The binder covers a patch made of a helix face, neighbouring strands and a loop rich in charged and polar residues. This surface belongs to a DUF6894 domain-containing protein from Bradyrhizobium, and the sequence shown may be just one domain of it.

Target: MSRYFFHVVGGDREYRDDNGLRFDSSQDAAAHAAKIAAELAQDGDQYRGFAVVVTDEDDRELKRVFVKLTEASS

Starting antibody Fv: VH: QVQLQQPGAELVKPGASVKLSCKASGYTSTLDIDHWVKQRPGHGLEWIGEIYPSVDDTNYNEKIQKKATLTADKSSSTAFMQLSSLTSEDSAVYYCARRRHFSFDIVWGAGTTVTVSS VL: DILLTQSPAILSVSPGERVSFSCRASQSVSSYLHWYQQRTNGSPRLLIKYATKLVSGIPSRFSGSGSGTDFTLSINSVESEDIANYYCQQTEDYPYTFGSGTKLEIK

Modelled complex:
């Protein structure tokens, strides 16, 4: 198991994960990041253009999962 | 600031089940994680498990023999713990605690005292 | 499971004295070690997160140090309101575990 960090980034904004979570593989961490991105997509337009960035303990980017929002009807 | 509301006491009979609630008030995040902790006199603090409702993830302390089932209702910002097949060993104070995804900024409820008595 | 050993079980000091609480982990927890205060009939209150980081709203007389396996919580000038039990907790690996606690008494 290794510890992976799930940062939320967009434009000039970065919300860094100081805690992290342990997973058996980077594939499991990427799946977790996808769930976070999906939850952020349901939280209105405030995360438009954001991504969940998965890093290891050395801050090496392993995966980037974009928040995909549905356009609001007008 | 987030506050966690727990019922003060539950009196239950051996063999029954109880469902404990932990309702958050104040500002919460969709990425908050709820923890549950047991405290018996003379046995210290024992981590039961955590639930991360945003990603439908739950982690349990396997040493507790799956006594507890954690659930959550995101719309009401309420976490639940069901304790089954109660015995006198389950008489304790049960705390809920909530932390942020990004940092260990954890707040605690006042705890629910569960008494298992015939 | 990672065992956290707290020593001593009881500390008895006079007001204004410096006191230190010890927590030793059975294996490295890096900096994933947190300190709590619990007063009689109260719930745990987070004092220090990640071994050394003072939580907002906690008096500056509290501090934490250490990493890996040996950790210390300190109060540089004990006040009467500090009478409580003090616990360490590790969140490096599942299951998360707590130390057995140290009771602070004021003479």
């Amino acid at each position: 198991m290794s510890r992976y960090f799930f940062h939320v980034v967009g434009g000039d904004r970065e919300y860094r994960d100081d805690n992290g979570l342990r997973f058996d593989s980077s594939q499991d961490a990427a799946a977790h990041a996808a769930k976070i991105a999906a939850e952020l997509a349901q939280d209105g337009d405030q995360y438009r253009g954001f991504a969940v960035v998965v890093t290891d303990e050395d801050d090496r980017e392993l995966k980037r999962v974009f928040v995909k929002l549905t356009e609001a009807s007008s | 600031q987030v506050q966690l509301q727990q019922p003060g006491a539950e009196l239950v009979k051996p063999g029954a089940s109880v469902k404990l609630s932990c309702k958050a008030s104040g500002y919460t995040s969709t990425l908050d994680i709820d923890h549950w902790v047991k405290q018996r006199p003379g046995h210290g603090l024992e981590w039961i498990g955590e639930i991360y409702p945003s990603v439908d993830d739950t982690n349990y302390n396997e040493k507790i023999q799956k006594k507890a089932t954690l659930t959550a209702d995101k719309s009401s910002s309420t976490a639940f713990m069901q304790l089954s097949s109660l015995t006198s060993e389950d008489s304790a104070v049960y705390y809920c605690a909530r932390r942020r995804h990004f940092s260990f900024d954890i707040v605690w409820g006042a705890g629910t005292t569960v008494t298992v008595s015939s | 499971d990672i065992l956290l050993t707290q020593s001593p079980a009881i500390l008895s000091v006079s007001p204004g004295e410096r006191v230190s609480f010890s927590c030793r982990a059975s294996q490295s927890v890096s900096s994933y070690l947190h300190w709590y205060q619990q007063r009689t009939n109260g719930s745990p209150r987070l004092l220090i997160k990640y071994a050394t980081k003072l939580v907002s709203g906690i008096p500056s007389r509290f501090s934490g140090s250490g990493s890996g396996t040996d950790f210390t919580l300190s109060i540089n000038s004990v006040e009467s309101e500090d009478i409580a039990n003090y616990y360490c907790q590790q969140t490096e690996d599942y299951p998360y575990t707590f130390g057995s606690g140290t009771k602070l008494e004021i003479k």

Every structure and binding outcome here comes from computation, not from measurement. Numbering runs sequentially along each chain, with no antibody scheme. Binder residues are marked VH or VL, and all others belong to the target. Each design is compared with the parent, the best sequence up to that point.

## Design 1: VL 32 and 91

Q: True or false: asparagine in place of VL Tyr32, with isoleucine in place of VL Thr91, strengthens predicted binding.

A: False; predicted binding gets weaker, and the parent stays. VL Tyr32 rests against Arg3 and Asn19 and hydrogen-bonds to the Asn19 backbone, while the VL Thr91 backbone bonds to Arg3. The variant cannot be placed reliably on the target, so its contacts are unknown, and neither substitution can be blamed alone.

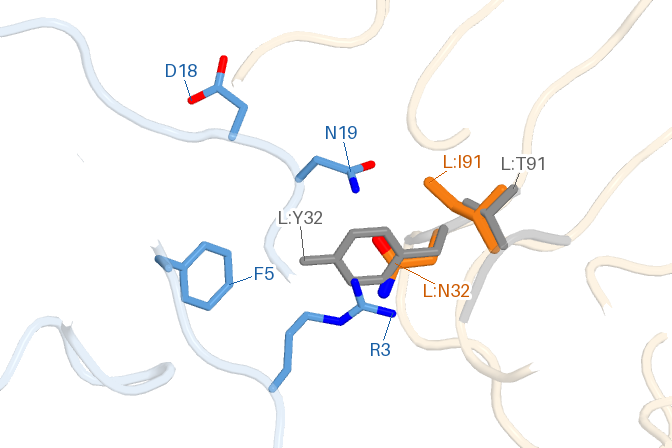
Asparagine at VL 32 and isoleucine at VL 91, laid onto the parent's pose near Arg3 and Asn19, with old side chains gray, new ones orange and target residues blue. Here and below, any dashes link polar atoms that lie close in one sampled model; a bond that most other predictions lack is treated as absent in the text.

## Design 2: VH 54

Q: Is the variant with glycine in place of VH Ser54 expected to bind the target worse?

A: No, better, and it becomes the parent. The serine in CDR-H2 sits against Glu39 on the helix, whereas glycine only grazes Glu39 and Lys35. VH Thr30 gains a hydrogen bond to Glu39 and VH Leu31 now contacts it too, though VL Asp93 loses its packing against Arg22. Removing the side chain may let CDR-H1 settle closer to the helix.

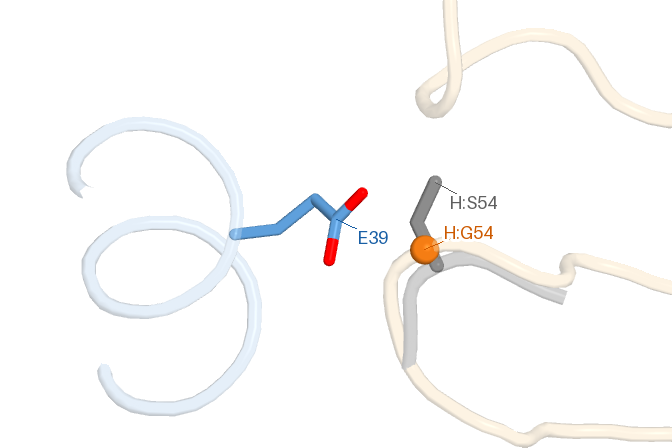
Glycine in place of VH Ser54, beside Glu39.

## Design 3: VL 32

Q: Would you expect threonine in place of VL Tyr32 to loosen this binder's hold?

A: Yes, the modelled hold loosens sharply, and the parent is kept. No dependable pose emerges. Threonine retains a hydroxyl but probably lacks the reach and flat surface that let tyrosine span Arg3 and Asn19.

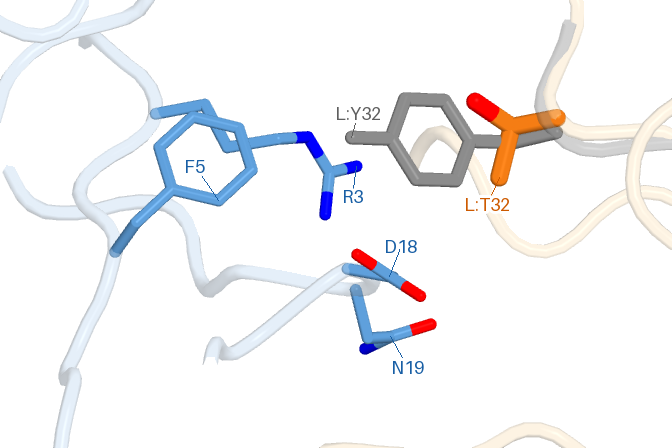
Threonine in place of VL Tyr32, laid onto the parent's pose near Arg3 and Asn19.

## Design 4: VH 52 and 102

Q: True or false: aspartate in place of VH Tyr52, with glutamine in place of VH Phe102, strengthens predicted binding.

A: False; it is predicted to be far weaker, so both are dropped. VH Tyr52 leans on His32. VH Phe102, in CDR-H3, nestles among Val8, Tyr15, Arg16 and Asp17 and makes a backbone-to-backbone hydrogen bond with Asp18. The variant's placement is uncertain. Trading two rings for polar groups plausibly costs buried surface, but their shares cannot be separated.

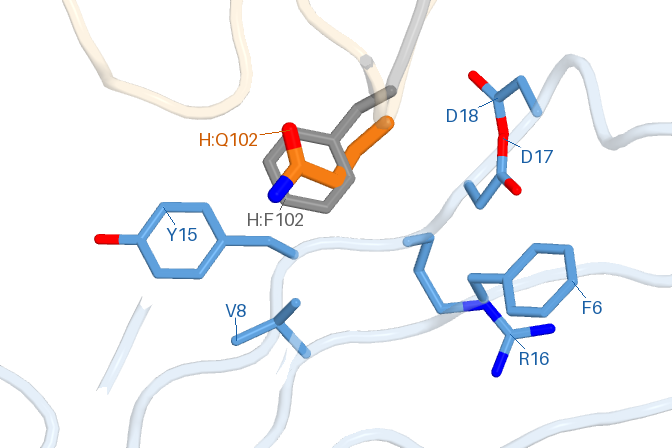
Glutamine in place of VH Phe102, with Val8, Tyr15, Arg16, Asp17 and Asp18.

## Design 5: VH 30

Q: Is the variant with methionine in place of VH Thr30 expected to bind worse?

A: Yes, worse, and the parent stands. Methionine touches Glu39 and extends to Leu40 and Asp43, but threonine's hydrogen bond to Glu39 disappears, as does VH Leu31's contact with it. Beside two acidic residues, a small hydrogen-bond donor seems more useful than a long, greasy chain.

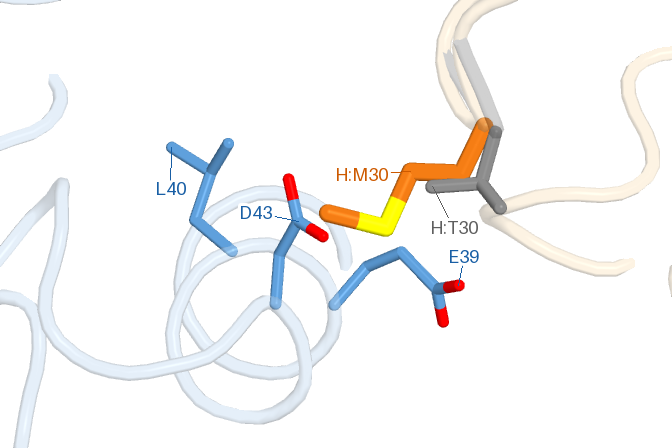
Methionine in place of VH Thr30, with Glu39, Leu40 and Asp43.

## Design 6: VH 31

Q: Would you expect isoleucine in place of VH Leu31 to loosen the hold?

A: Yes, it loosens in the prediction, so leucine stays. Leucine fits against Ile36, Glu39 and Leu40, a largely hydrophobic spot on the helix. Isoleucine is the same size but branches nearer the backbone, which may spoil the fit; the modelled complex is too uncertain to tell.

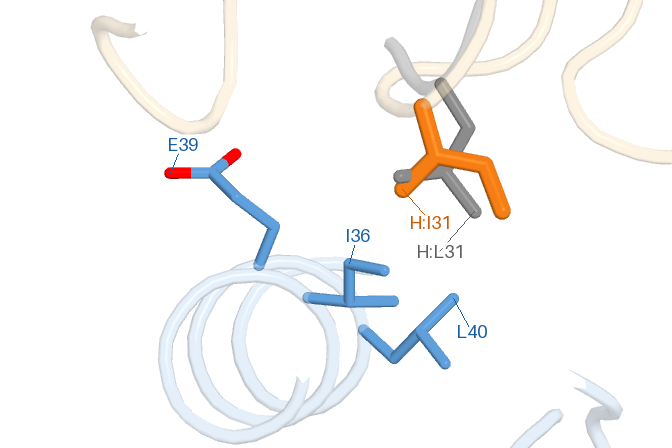
Isoleucine in place of VH Leu31, with Ile36, Glu39 and Leu40.

## Design 7: VL 93

Q: True or false: tyrosine in place of VL Asp93 strengthens predicted binding.

A: True, predicted binding improves, making this the new parent. Despite its opposite charge, the aspartate in CDR-L3 hardly reaches Arg22 in the parent. Tyrosine lies against it. Aromatic rings pair well with arginine's flat, charged end, which may explain the gain.

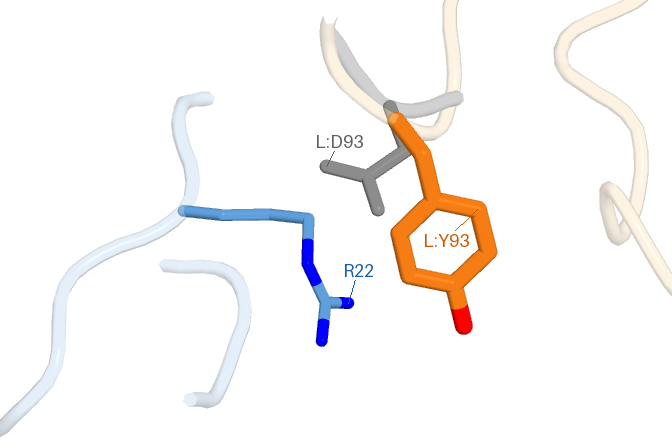
Tyrosine in place of VL Asp93, beside Arg22.

## Design 8: VH 55 and VL 92

Q: Is the variant with phenylalanine in place of VH Val55 and aspartate in place of VL Glu92 expected to bind worse?

A: No, better, and both carry forward. Phenylalanine meets the same His32, Lys35 and Ile36 as valine, presumably covering them more fully. The shorter aspartate keeps the salt bridges to Arg3 and Arg22 and the backbone hydrogen bond to Arg3, and adds one to Arg22. VH Asp57 also gains a salt bridge with Lys35. The credit belongs to the pair.

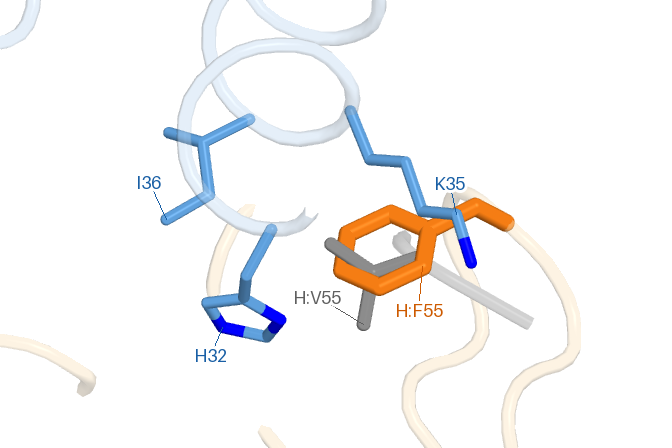
Phenylalanine in place of VH Val55, with His32, Lys35 and Ile36.

## Design 9: VH 31

Q: Would you expect alanine in place of VH Leu31 to loosen the hold?

A: Yes, the computed hold is much looser, and the parent remains. Alanine gives up Ile36 and Glu39 and only brushes Leu40. VH Lys74 gains a hydrogen bond to Gln42, while VL Tyr50 loses one to Asn19. Taken with the isoleucine result, this suggests that both leucine's size and its shape matter.

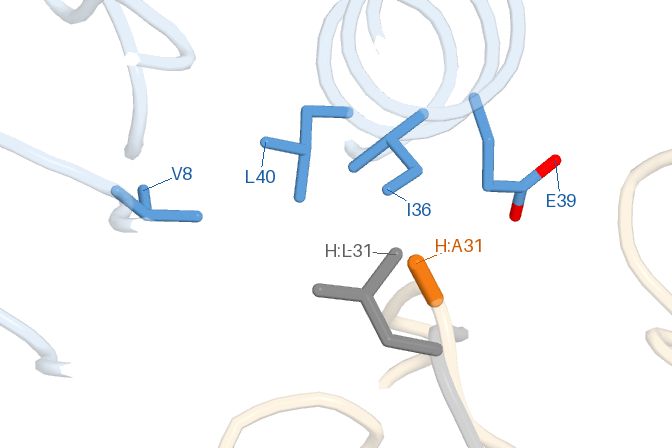
Alanine in place of VH Leu31, with Val8, Ile36, Glu39 and Leu40.

## Design 10: VH 54 and VL 50

Q: True or false: tyrosine in place of VH Gly54, with histidine in place of VL Tyr50, strengthens predicted binding.

A: False; predicted binding falls steeply, and neither is kept. The new tyrosine presses on Glu39, and the salt bridge from framework residue VH Lys74 to Glu39 is lost. Histidine still contacts Asp18 and Asn19 but exchanges a hydrogen bond to Asn19 for one to the Asp18 backbone. VL Tyr32 also loses its bond to the Asn19 backbone. Disruption at either site could be responsible.

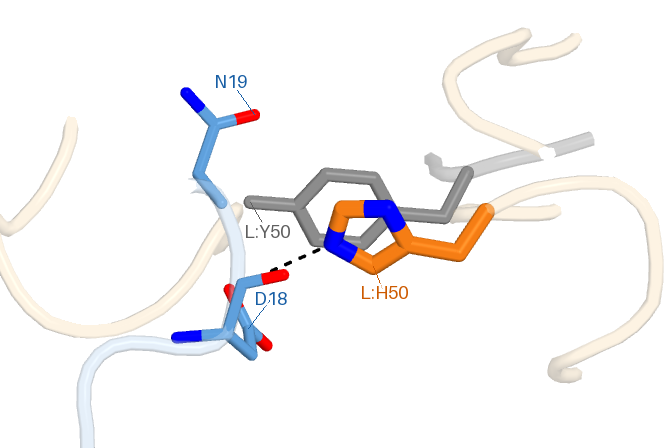
Histidine in place of VL Tyr50, with Asp18 and Asn19.

## Design 11: VH 55 and VL 93

Q: Is the variant with alanine in place of VH Phe55 and glutamate in place of VL Tyr93 expected to bind worse?

A: Yes, far worse, so the parent is unchanged. The pair removes one ring from His32, Lys35 and Ile36 and another from Arg22, and no trustworthy pose results. Lost packing is a likely cause, though the two effects cannot be told apart.

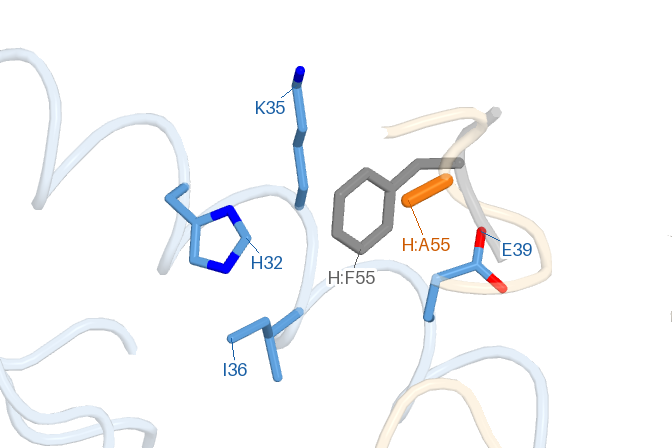
Alanine in place of VH Phe55, with His32, Lys35, Ile36 and Glu39.

## Design 12: VH 99

Q: Would you expect leucine in place of VH Arg99 to loosen the hold?

A: Yes, the predicted hold loosens greatly, and arginine stays. It only skims Asn19, and leucine makes no consistent target contact. So small a difference does not explain the loss. Arginine might support the shape of CDR-H3, or its charge might suit the acidic target loop.

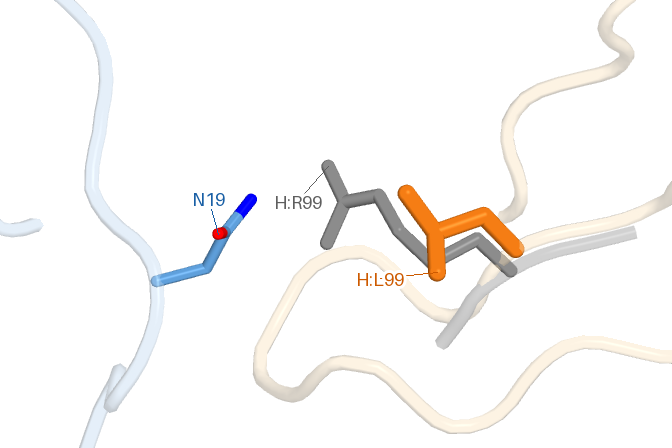
Leucine in place of VH Arg99, near Asn19.

## Design 13: VH 103

Q: True or false: threonine in place of VH Ser103 strengthens predicted binding.

A: False; the prediction is much weaker, and serine is retained. Both residues just graze Asp18, although VL Tyr50 stops packing against Asn19. The extra methyl group may disturb a tight spot, but the contacts hardly account for so large a drop.

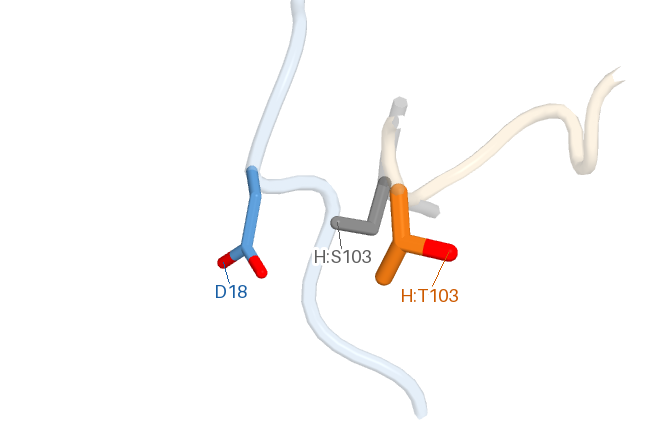
Threonine in place of VH Ser103, near Asp18.

## Design 14: VH 104

Q: Is the variant with tryptophan in place of VH Phe104 expected to bind worse?

A: No, better, and it takes over as the parent. Either ring makes only glancing contact with Asn19, and VL Tyr50 loses its packing against Asp18, so the contacts do not explain the gain. The larger ring may brace CDR-H3 from within the antibody.

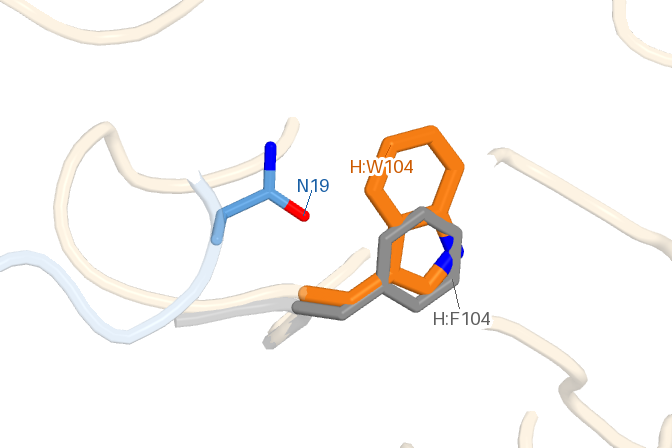
Tryptophan in place of VH Phe104, near Asn19.

## Design 15: VL 50 and 91

Q: Would you expect leucine in place of VL Tyr50, with isoleucine in place of VL Thr91, to loosen the hold?

A: Yes, the modelled hold loosens, and both are discarded. Isoleucine preserves the backbone bond to Arg3. Leucine, with no hydroxyl, touches Asp18 and gives up tyrosine's packing and hydrogen bond with Asn19. VL Tyr32 also lets go of Asn19, and VH Asp57 no longer packs against Lys35. Losing the grip on Asn19 is a plausible cause, though neither substitution is tested alone.

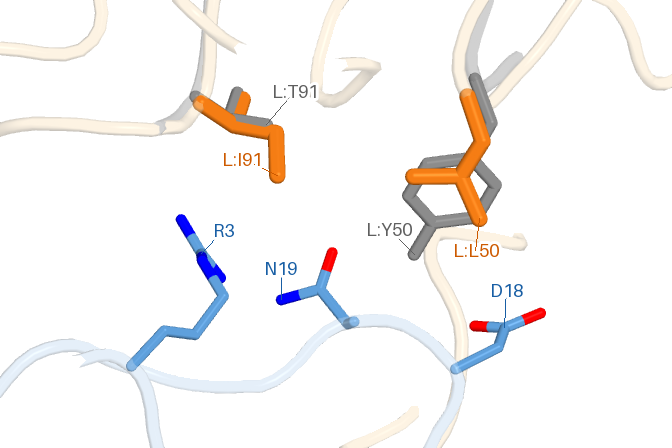
Leucine at VL 50 and isoleucine at VL 91, with Arg3, Asp18 and Asn19.

## The final design

Design 14 is the best overall, with a confidently modelled interface and far better predicted binding than the start. It carries VH Gly54, Phe55 and Trp104, and VL Asp92 and Tyr93.

Final sequence: VH: QVQLQQPGAELVKPGASVKLSCKASGYTSTLDIDHWVKQRPGHGLEWIGEIYPGFDDTNYNEKIQKKATLTADKSSSTAFMQLSSLTSEDSAVYYCARRRHFSWDIVWGAGTTVTVSS VL: DILLTQSPAILSVSPGERVSFSCRASQSVSSYLHWYQQRTNGSPRLLIKYATKLVSGIPSRFSGSGSGTDFTLSINSVESEDIANYYCQQTDYYPYTFGSGTKLEIK

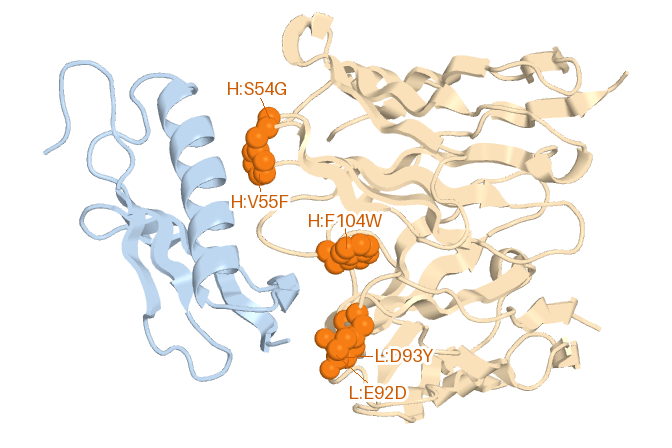
The whole final complex, with the target pale blue, the binder pale orange and side chains that differ from the start as orange spheres.

## What this target wants

On the helix, the predictions favor hydrophobic packing edged with polar partners: VH Leu31 against Ile36 and Leu40, and rings at VH 52 and 55 by His32. VH Asp57 and Lys74 complement Lys35 and Glu39, while VH 30 does better as threonine than methionine, and VH 54 as glycine than serine.

Across the strands and loop, the favored design sets VH Phe102 among Val8, Tyr15 and Arg16, with VH His101 bonding to the Phe6 backbone. Tyrosines at VL 32 and 50 hold Asn19. Arg3 and Arg22 share an acidic partner at VL 92, and Arg22 also takes a tyrosine at VL 93.

The predictions argue against replacing these interface rings with smaller side chains, or shrinking or reshaping VH Leu31. They also caution against treating lightly contacting CDR-H3 positions as free to vary: tryptophan is favored at VH 104, but leucine at VH 99 and even threonine at VH 103 are computed to cost a great deal.